# A minibinder interface with a Myxococcota cytoplasmic protein

The target is a cytoplasmic protein from Myxococcota.

Target sequence: MNASPAPPTPKLTGTDLLLDAHKHASKNRTEVEGSGRCACFFCFRSFPPTQIKSWIDADQTALCPLCGVDAVLGSNSSHRLDEGFLRKLNQHAFGARAKK

Starting binder sequence: SKEILRKMREIMAIGPKDVDVFGRKLAELFKLYGDEELDREAKIIADPNVSLEELDKIEKNVDEKGYFMIVSFVRIHKHYIKLRNQ

Modelled complex:
């Protein structure tokens, strides 16, 4: 059987959607530079990709030009960039994982 | 966890110009987790003369322990130290 006739790919929901969005915050230079707009899910501000001045991960991961955190999503990621979604992503990425 | 998020926001408001303050506040964040190893690492991070090699080791340790959100802050601190050294 070729690439099996798998059931339709389920839409990402809840935690899986946030996990996918978080992956787009790393090694995202090509995607970010190709985007018309970027947003940061740490400080919730938006900016054009041309404002990005610093990169990490061998210059492949953007740092937010406003707050400095590696929490940048480009519009080409196909994820929402509205504040409501960004706040959920913030809680997912930076919420406490303190030991009990 | 509100305290942790509030501390993270406080740290990133400092920016690259005050690397020593950034380090001391990052050490405070480490102490919020109630983990003895992080408490020991906090003392190292708070030292204004901390080396990039020491920070590399800390980054690896926190990554291995699953504290991935702290990993970002250690990496940013290393980046700020590198910028200061230019």
């Amino acid at each position: 059987m070729n690439a099996s006739p798998a059931p339709p790919t389920p839409k990402l929901t809840g935690t899986d959607l946030l996990l996918d969005a978080h992956k787009h915050a790393s090694k995202n230079r090509t995607e970010v530079e190709g985007s018309g707009r970027c947003a940061c899910f740490f400080c919730f501000r938006s900016f054009p990709p041309t404002q990005i001045k610093s990169w990490i991960d061998a210059d492949q991961t953007a740092l937010c030009p406003l707050c400095g955190v590696d929490a940048v999503l480009g519009s080409n990621s196909s994820h929402r960039l509205d504040e409501g979604f960004l706040r959920k992503l913030n809680q997912h990425a930076f919420g406490a994982r303190a030991k009990k | 966890s509100k305290e942790i998020l509030r501390k993270m926001r406080e740290i990133m408001a400092i920016g690259p110009k005050d690397v020593d303050v950034f380090g001391r506040k990052l050490a405070e964040l480490f102490k919020l987790y109630g983990d003895e190893e992080l408490d020991r690492e906090a003392k190292i991070i708070a030292d204004p003369n901390v080396s990039l090699e020491e920070l590399d080791k800390i980054e690896k340790n926190v990554d291995e322990k699953g504290y991935f959100m702290i990993v970002s802050f250690v990496r940013i601190h290393k980046h700020y130290i590198k910028l200061r050294n230019q």

All structures and binding outcomes described here are computed predictions, and none has been checked by experiment.

## The surface around target Phe42 and Phe94

The mutation Arg9→Met is predicted to weaken binding relative to the starting binder, which remains the template. Arg9, in binder helix 1, lies against target Phe42. Methionine might seem a suitable partner for an aromatic ring, but the mutant has no reliable bound model to explain the loss.

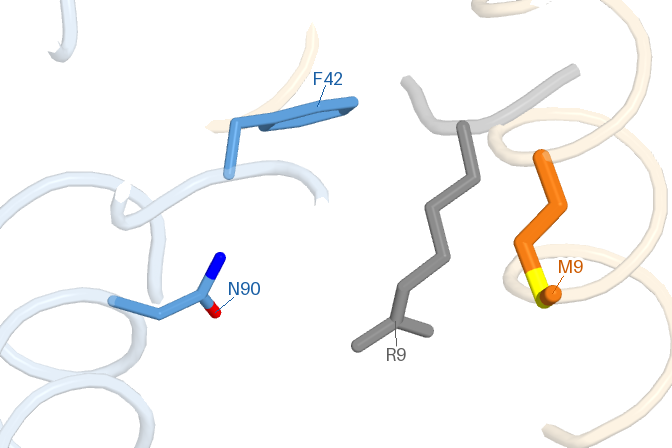
Arg9→Met, with the old side chain in gray, the new one in orange, and target Phe42 and Asn90 in blue. These views use one predicted model apiece and draw its polar contacts as dashes; the text goes by what most predictions agree on, which may be fewer bonds.

Phe73→Trp also comes out behind in the prediction. From binder helix 5, Phe73 meets target Phe42 and Phe94 in an aromatic cluster. The mutant cannot be placed with confidence, perhaps because the larger indole does not fit where a phenyl ring does.

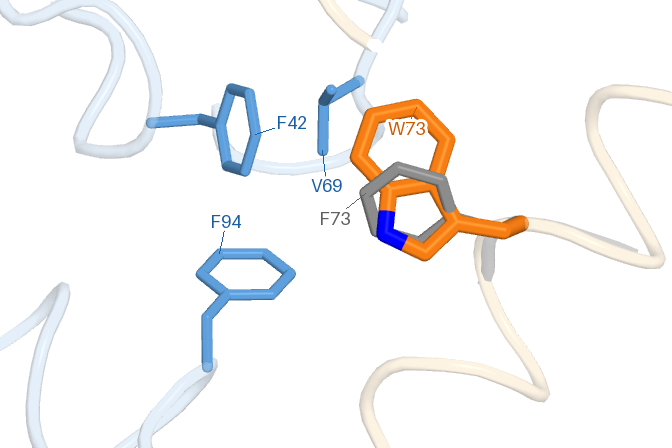
Phe73→Trp, overlaid on the template's pose, with target Phe42, Val69 and Phe94.

## Helices 1 and 5 and the target's Ile56–Asp57 loop

Tyr33→Phe/Arg75→Pro is predicted to bind far more weakly. Binder Tyr33, in helix 2, only grazes target Arg97, whereas Arg75, in helix 5, rests on target Ile56 and forms a salt bridge with target Asp57. Proline removes that charge and tends to break helices, making it the likelier cause, although the mutations are not separated and no dependable complex emerges.

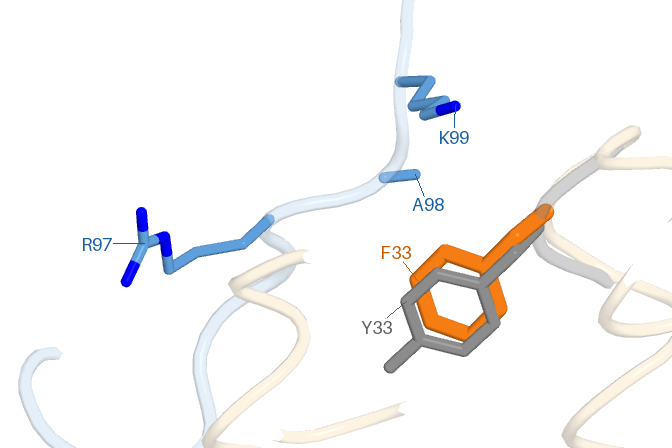
Tyr33→Phe, overlaid on the template's pose, with target Arg97, Ala98 and Lys99.

Met12→Trp/His79→Trp is predicted to diminish binding sharply. In helix 1, binder Met12 fits against target Phe42, Gly68 and Val69, while His79 in helix 5 leans on target Ile56. The mutant's position is uncertain, and a bulky, rigid indole may crowd either site.

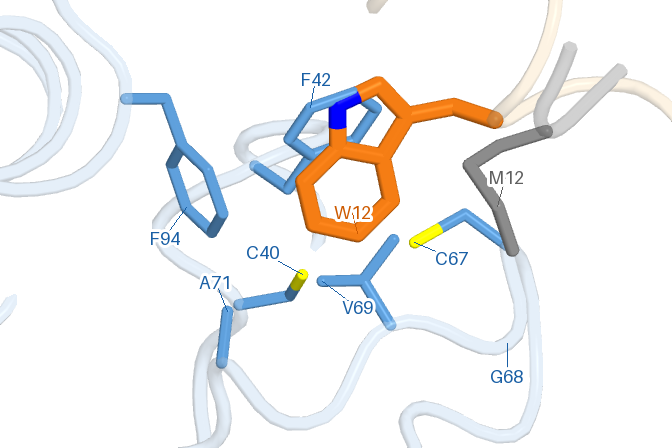
Met12→Trp, overlaid on the template's pose, with target Phe42, Gly68 and Val69.

Ser1→Tyr is predicted to bind more weakly. The binder's N-terminal serine just brushes target Ala96, so there is little contact to lose. Without a trustworthy model of the mutant complex, the cause remains open.

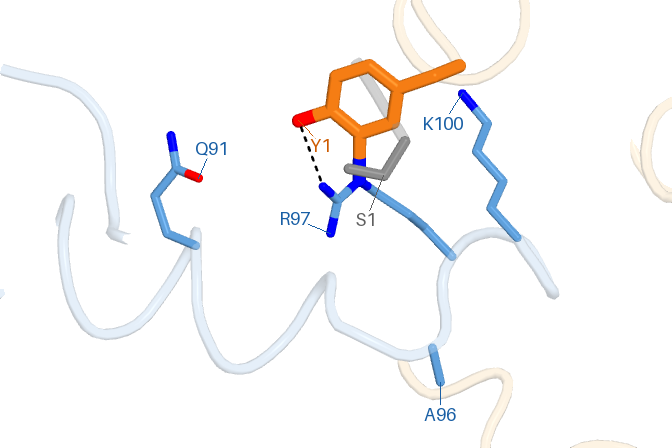
Ser1→Tyr near target Gln91, Ala96 and Arg97.

Arg75→Lys is predicted to strengthen binding greatly, and this mutant becomes the template. Like arginine, lysine lays its aliphatic stem on target Ile56 and pairs its charge with target Asp57. The unchanged partners do not explain so large a gain, though the compact ammonium group may suit this loop better than a broad guanidinium.

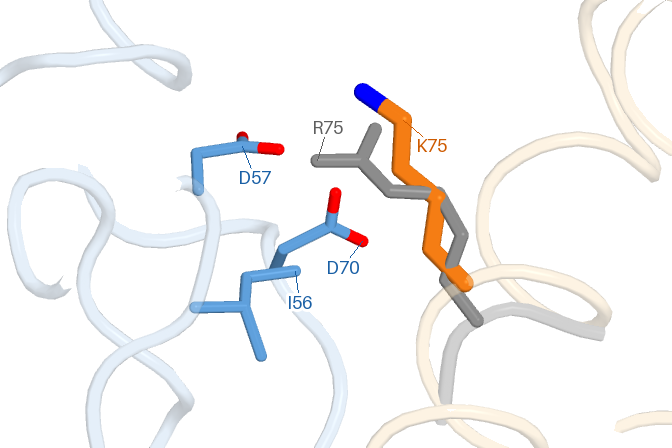
Arg75→Lys with target Ile56, Asp57 and Asp70.

## Target Asp70 and the C-terminal segment

Lys65→Glu/Ser72→Phe comes out far behind the new template in the prediction. Binder Lys65, in helix 4, hardly reaches target Lys99, but Ser72, in helix 5, hydrogen-bonds to target Asp70. Phenylalanine cannot make that bond and would put a nonpolar ring beside a carboxylate, which may be why no convincing bound arrangement appears. The charge reversal could also contribute.

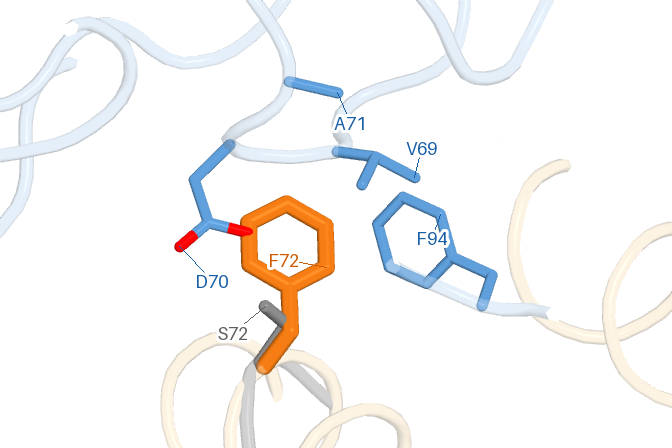
Ser72→Phe, overlaid on the template's pose, with target Val69, Asp70 and Phe94.

On the Lys75 template, Ser1→Tyr is predicted to weaken binding severely. Serine makes only glancing contact with target Gly95, whereas tyrosine settles against target Gln91 and Gly95. The added packing does not account for the loss, and shows that more contact need not mean a better interface.

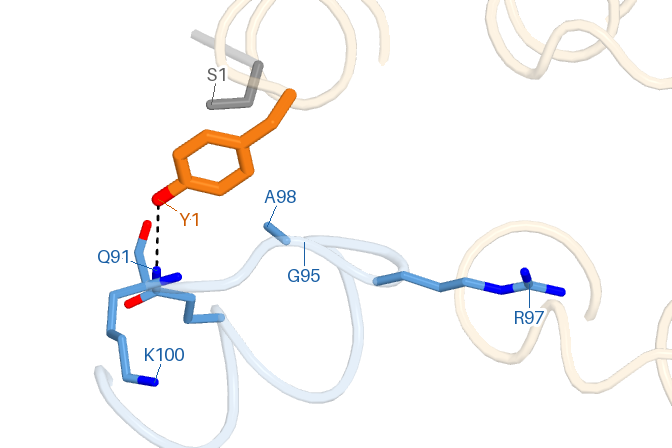
Ser1→Tyr with target Gln91, Gly95 and Arg97.

Much weaker binding is also predicted for Ser1→Trp/Phe68→Pro. Binder Trp1 lies on target Gly95. In helix 5, Phe68 spans target His22 and Ala93, but proline reaches only His22. Binder Met69 picks up target Ala93, while binder Tyr33 loses its packing against target Arg97. Both a bulky terminus and the missing ring at position 68 are plausible costs.

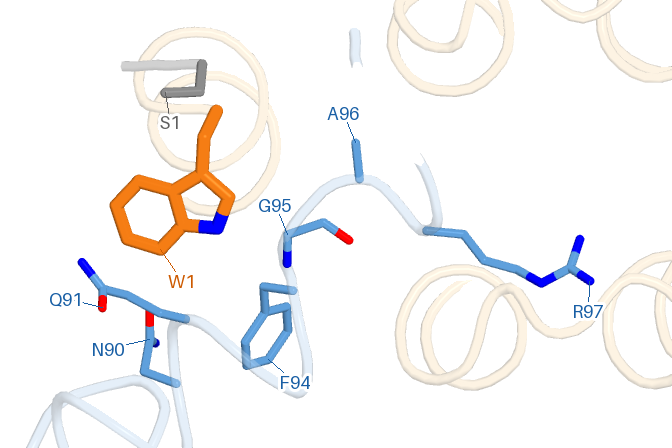
Ser1→Trp beside target Gln91, Phe94 and Gly95.

Leu5→Thr/Tyr33→Lys leaves predicted binding about the same, and the template is kept. In helix 1, threonine gives up leucine's faint contact with target Asn90. Binder position 33 trades packing on target Arg97 for a hydrogen bond to the backbone of target Ala96. Binder Ile4 also gains contact with Ala96, while binder Phe73 parts from target Phe94. These gains and losses may cancel.

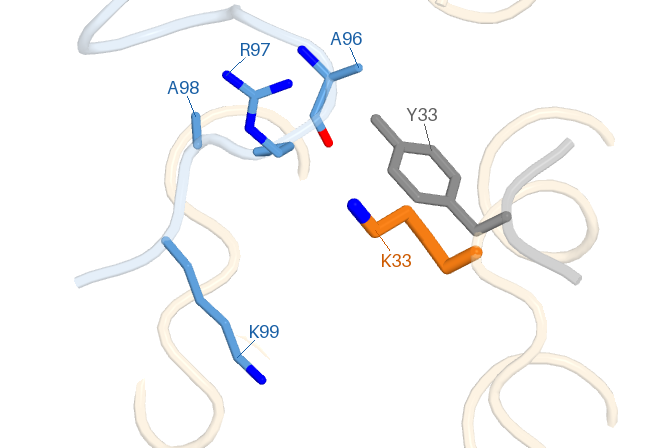
Tyr33→Lys with target Ala96, Arg97, Ala98 and Lys99.

## The middle of helix 5

Lys75→Arg/Ile76→Glu falls far behind in the prediction. It restores the less favored arginine and puts a negative charge where binder Ile76 skims target Leu63, Gly68, Val69 and Asp70. That largely nonpolar patch, edged by an acid, probably suits glutamate poorly. However, the mutant has no secure placement, and the reversion alone could explain the drop.

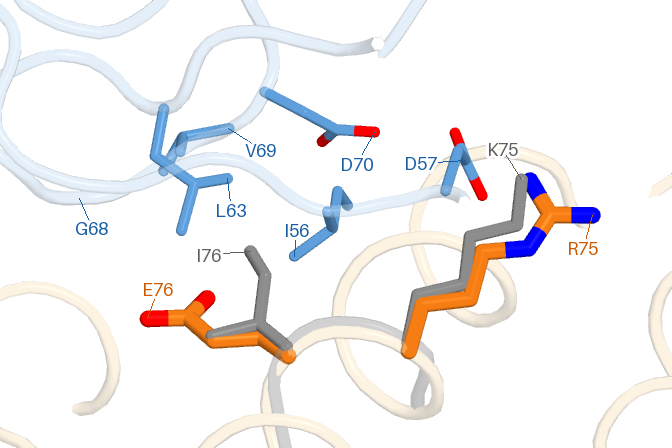
Lys75→Arg/Ile76→Glu, overlaid on the template's pose, with target Ile56, Asp57, Val69 and Asp70.

Ser72→Leu/Ile76→Val is predicted to diminish binding greatly. Leucine lacks the hydroxyl that bonds to target Asp70, and valine shortens a side chain already at the limit of its reach toward target Val69 and its neighbors. Either could matter, and the modelled complex is too uncertain to distinguish them.

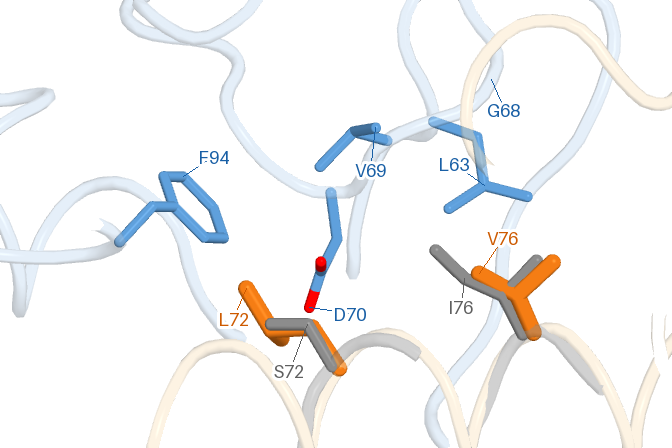
Ser72→Leu/Ile76→Val, overlaid on the template's pose, with target Leu63, Val69 and Asp70.

## The aromatic patch and its rim

The mutant Met8→Trp/Phe68→Val is predicted to bind much more weakly. In helix 1, tryptophan keeps methionine's contacts with target Phe42 and Phe94. Valine retains target His22 but loses target Ala93, and binder Tyr33 slips off target Arg97. The same losses accompany proline at position 68, suggesting that the phenyl ring is useful, although neither mutant isolates it.

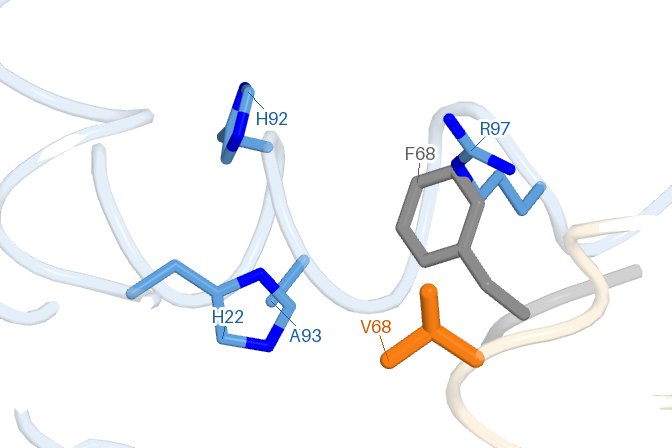
Phe68→Val with target His22, His92, Ala93 and Arg97.

Arg9→Trp/Tyr33→Leu is predicted to boost binding, and both mutations pass into the template. Where arginine touches only target Phe42, tryptophan covers both Phe42 and its neighbor Cys43. Binder Leu33 gives up tyrosine's contact with target Arg97 and finds no lasting replacement. The broad indole on a nonpolar patch is the likelier source of the gain, though it is not tested alone.

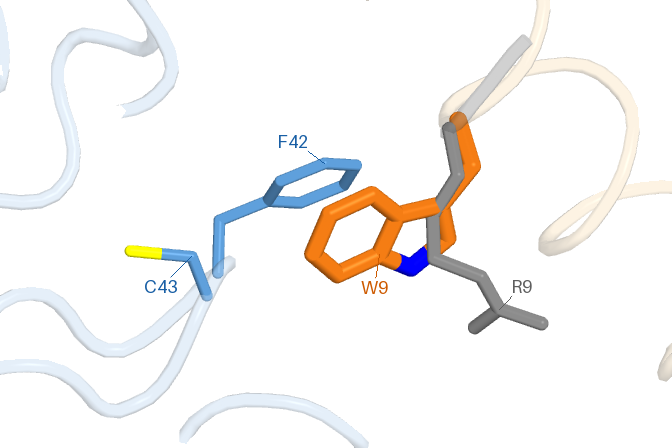
Arg9→Trp with target Phe42 and Cys43.

Val21→Glu/Met69→Gly comes out ahead in the prediction and becomes the template in turn. Binder position 21, in helix 2, has no persistent target contact before or after. In helix 5, methionine's packing on target Phe94 and Ala98 gives way to a backbone-to-backbone hydrogen bond between Gly69 and target Ala93, while binder Tyr67 leaves target Lys99. Removing the side chain may let the main chains approach, but an indirect effect of the glutamate is also possible.

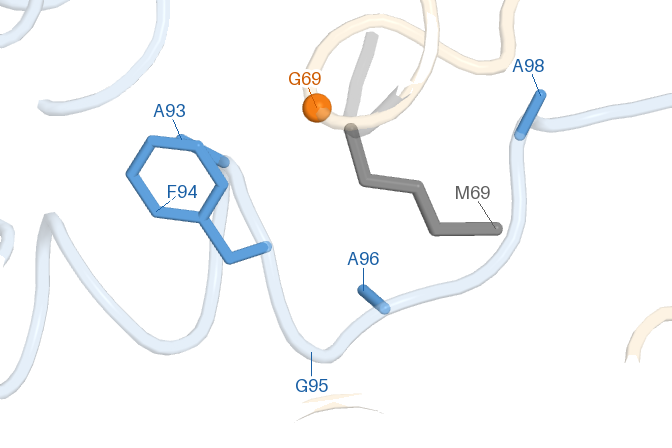
Met69→Gly with target Ala93, Phe94 and Ala98.

## Along the binding face of helix 5

Trp9→Val/Ile76→Thr is predicted to weaken binding substantially. Valine still touches target Phe42 but no longer reaches target Cys43, and threonine exchanges packing on target Val69 for a hydrogen bond to the backbone of target Gly68. Binder His79 gains packing and a hydrogen bond with target Ser54, while binder Met12 and Lys75 lose packing on target Gly68 and Asp57, respectively. The new polar contacts apparently fail to repay the lost packing.

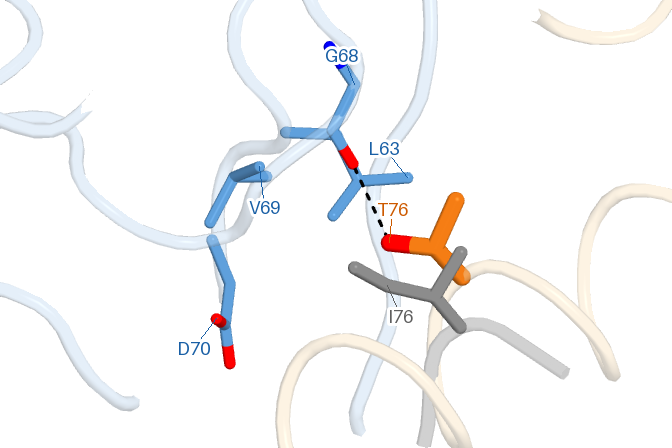
Ile76→Thr with target Leu63, Gly68, Val69 and Asp70.

Gly69→Ala/Val74→Ile comes out roughly level in the prediction and is not carried forward. Alanine loses the backbone bond to target Ala93 but touches target Phe94, and neither residue at binder position 74 steadily engages the target. Binder Tyr67 regains target Lys99 as binder Ile76 loses target Val69. The backbone bond therefore seems replaceable.

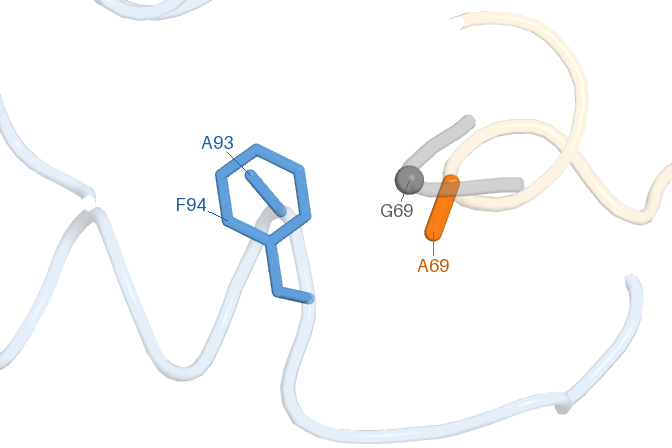
Gly69→Ala with target Ala93 and Phe94.

Met8→Trp/Ser72→Lys is predicted to bind more weakly. Binder Trp8 keeps target Phe42 and Phe94 and adds a hydrogen bond to the latter's backbone. In place of serine's hydrogen bond to target Asp70, lysine forms a salt bridge with that residue and bonds to its backbone. It also hydrogen-bonds to target His22 and lies against target His22, Phe41, Asp70 and Phe94. Binder Phe68 gains target His92 and Ala93, and binder Phe73 gains target Val69. This richer network does not explain the decline, which may reflect crowding or the cost of burying a charge.

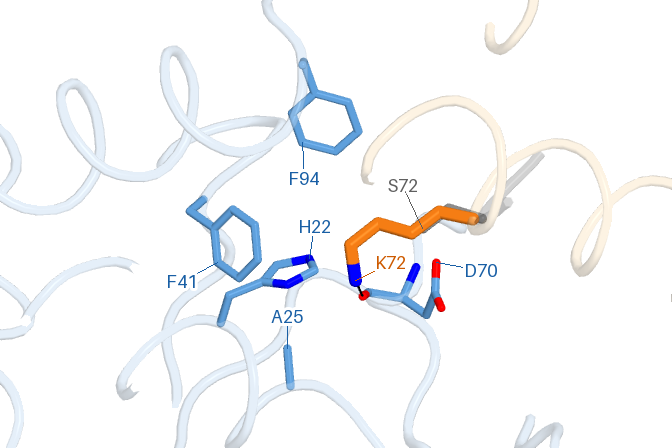
Ser72→Lys with target His22, Phe41, Asp70 and Phe94.

Tyr67→Ile/His79→Trp is predicted to diminish binding steeply, leaving the template unchanged. Tyr67, in a binder loop, makes only marginal contact with target Arg97 and Ala98, while binder His79 rests on target Ile56. Like the earlier Trp79 mutant, this one has no well-defined bound position, which casts suspicion on the shared tryptophan without isolating it.

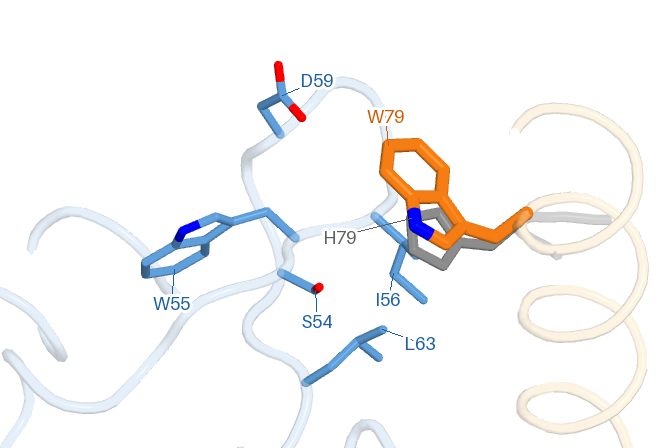
His79→Trp, overlaid on the template's pose, with target Ser54, Trp55 and Ile56.

## What the target asks of a binder

The best design of the series carries Arg9→Trp/Val21→Glu/Tyr33→Leu/Met69→Gly/Arg75→Lys. Its interface is modelled with confidence, and it is predicted to bind far more tightly than the starting binder.

Its sequence is: SKEILRKMWEIMAIGPKDVDEFGRKLAELFKLLGDEELDREAKIIADPNVSLEELDKIEKNVDEKGYFGIVSFVKIHKHYIKLRNQ

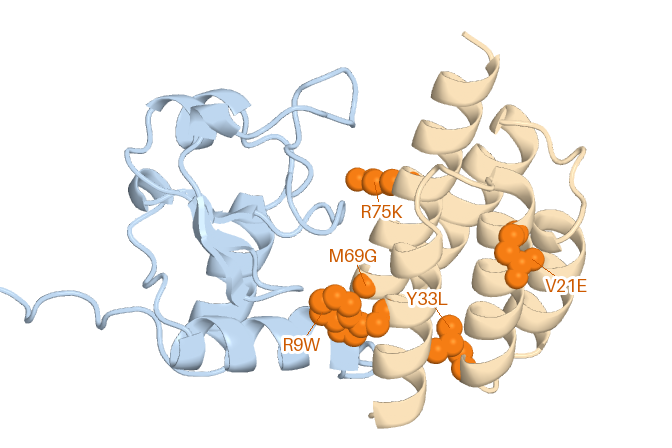
The whole complex, with the target in pale blue, the binder in pale orange, and side chains that differ from the start as orange spheres.

The predictions favor a closely fitted nonpolar cover for the target's aromatic patch. Binder Met8 and Phe73 meet target Phe42 and Phe94, and a broad ring at binder position 9 extends the cover to target Cys43. Alongside, binder Met12 and Ile76 rest on the target's Gly68–Val69 loop, binder Phe68 on target His22, and binder His79 on target Ile56.

At the target's acids, the predictions favor a small hydrogen-bonding serine at binder position 72, facing Asp70, and lysine at position 75, facing Asp57. Lysine over arginine is the only gain traced to a single mutation. Glycine or alanine appears to suit binder position 69, while position 33 tolerates quite different side chains.

The predictions disfavor aromatic bulk at binder position 1, methionine at 9 and tryptophan at 73. Less directly, paired mutations argue against tryptophan at 8, 12 or 79, valine at 9, larger residues at 72, proline at 75, loss of the ring at 68, and shorter or polar residues at 76. On this surface, fit appears to matter more than added contact.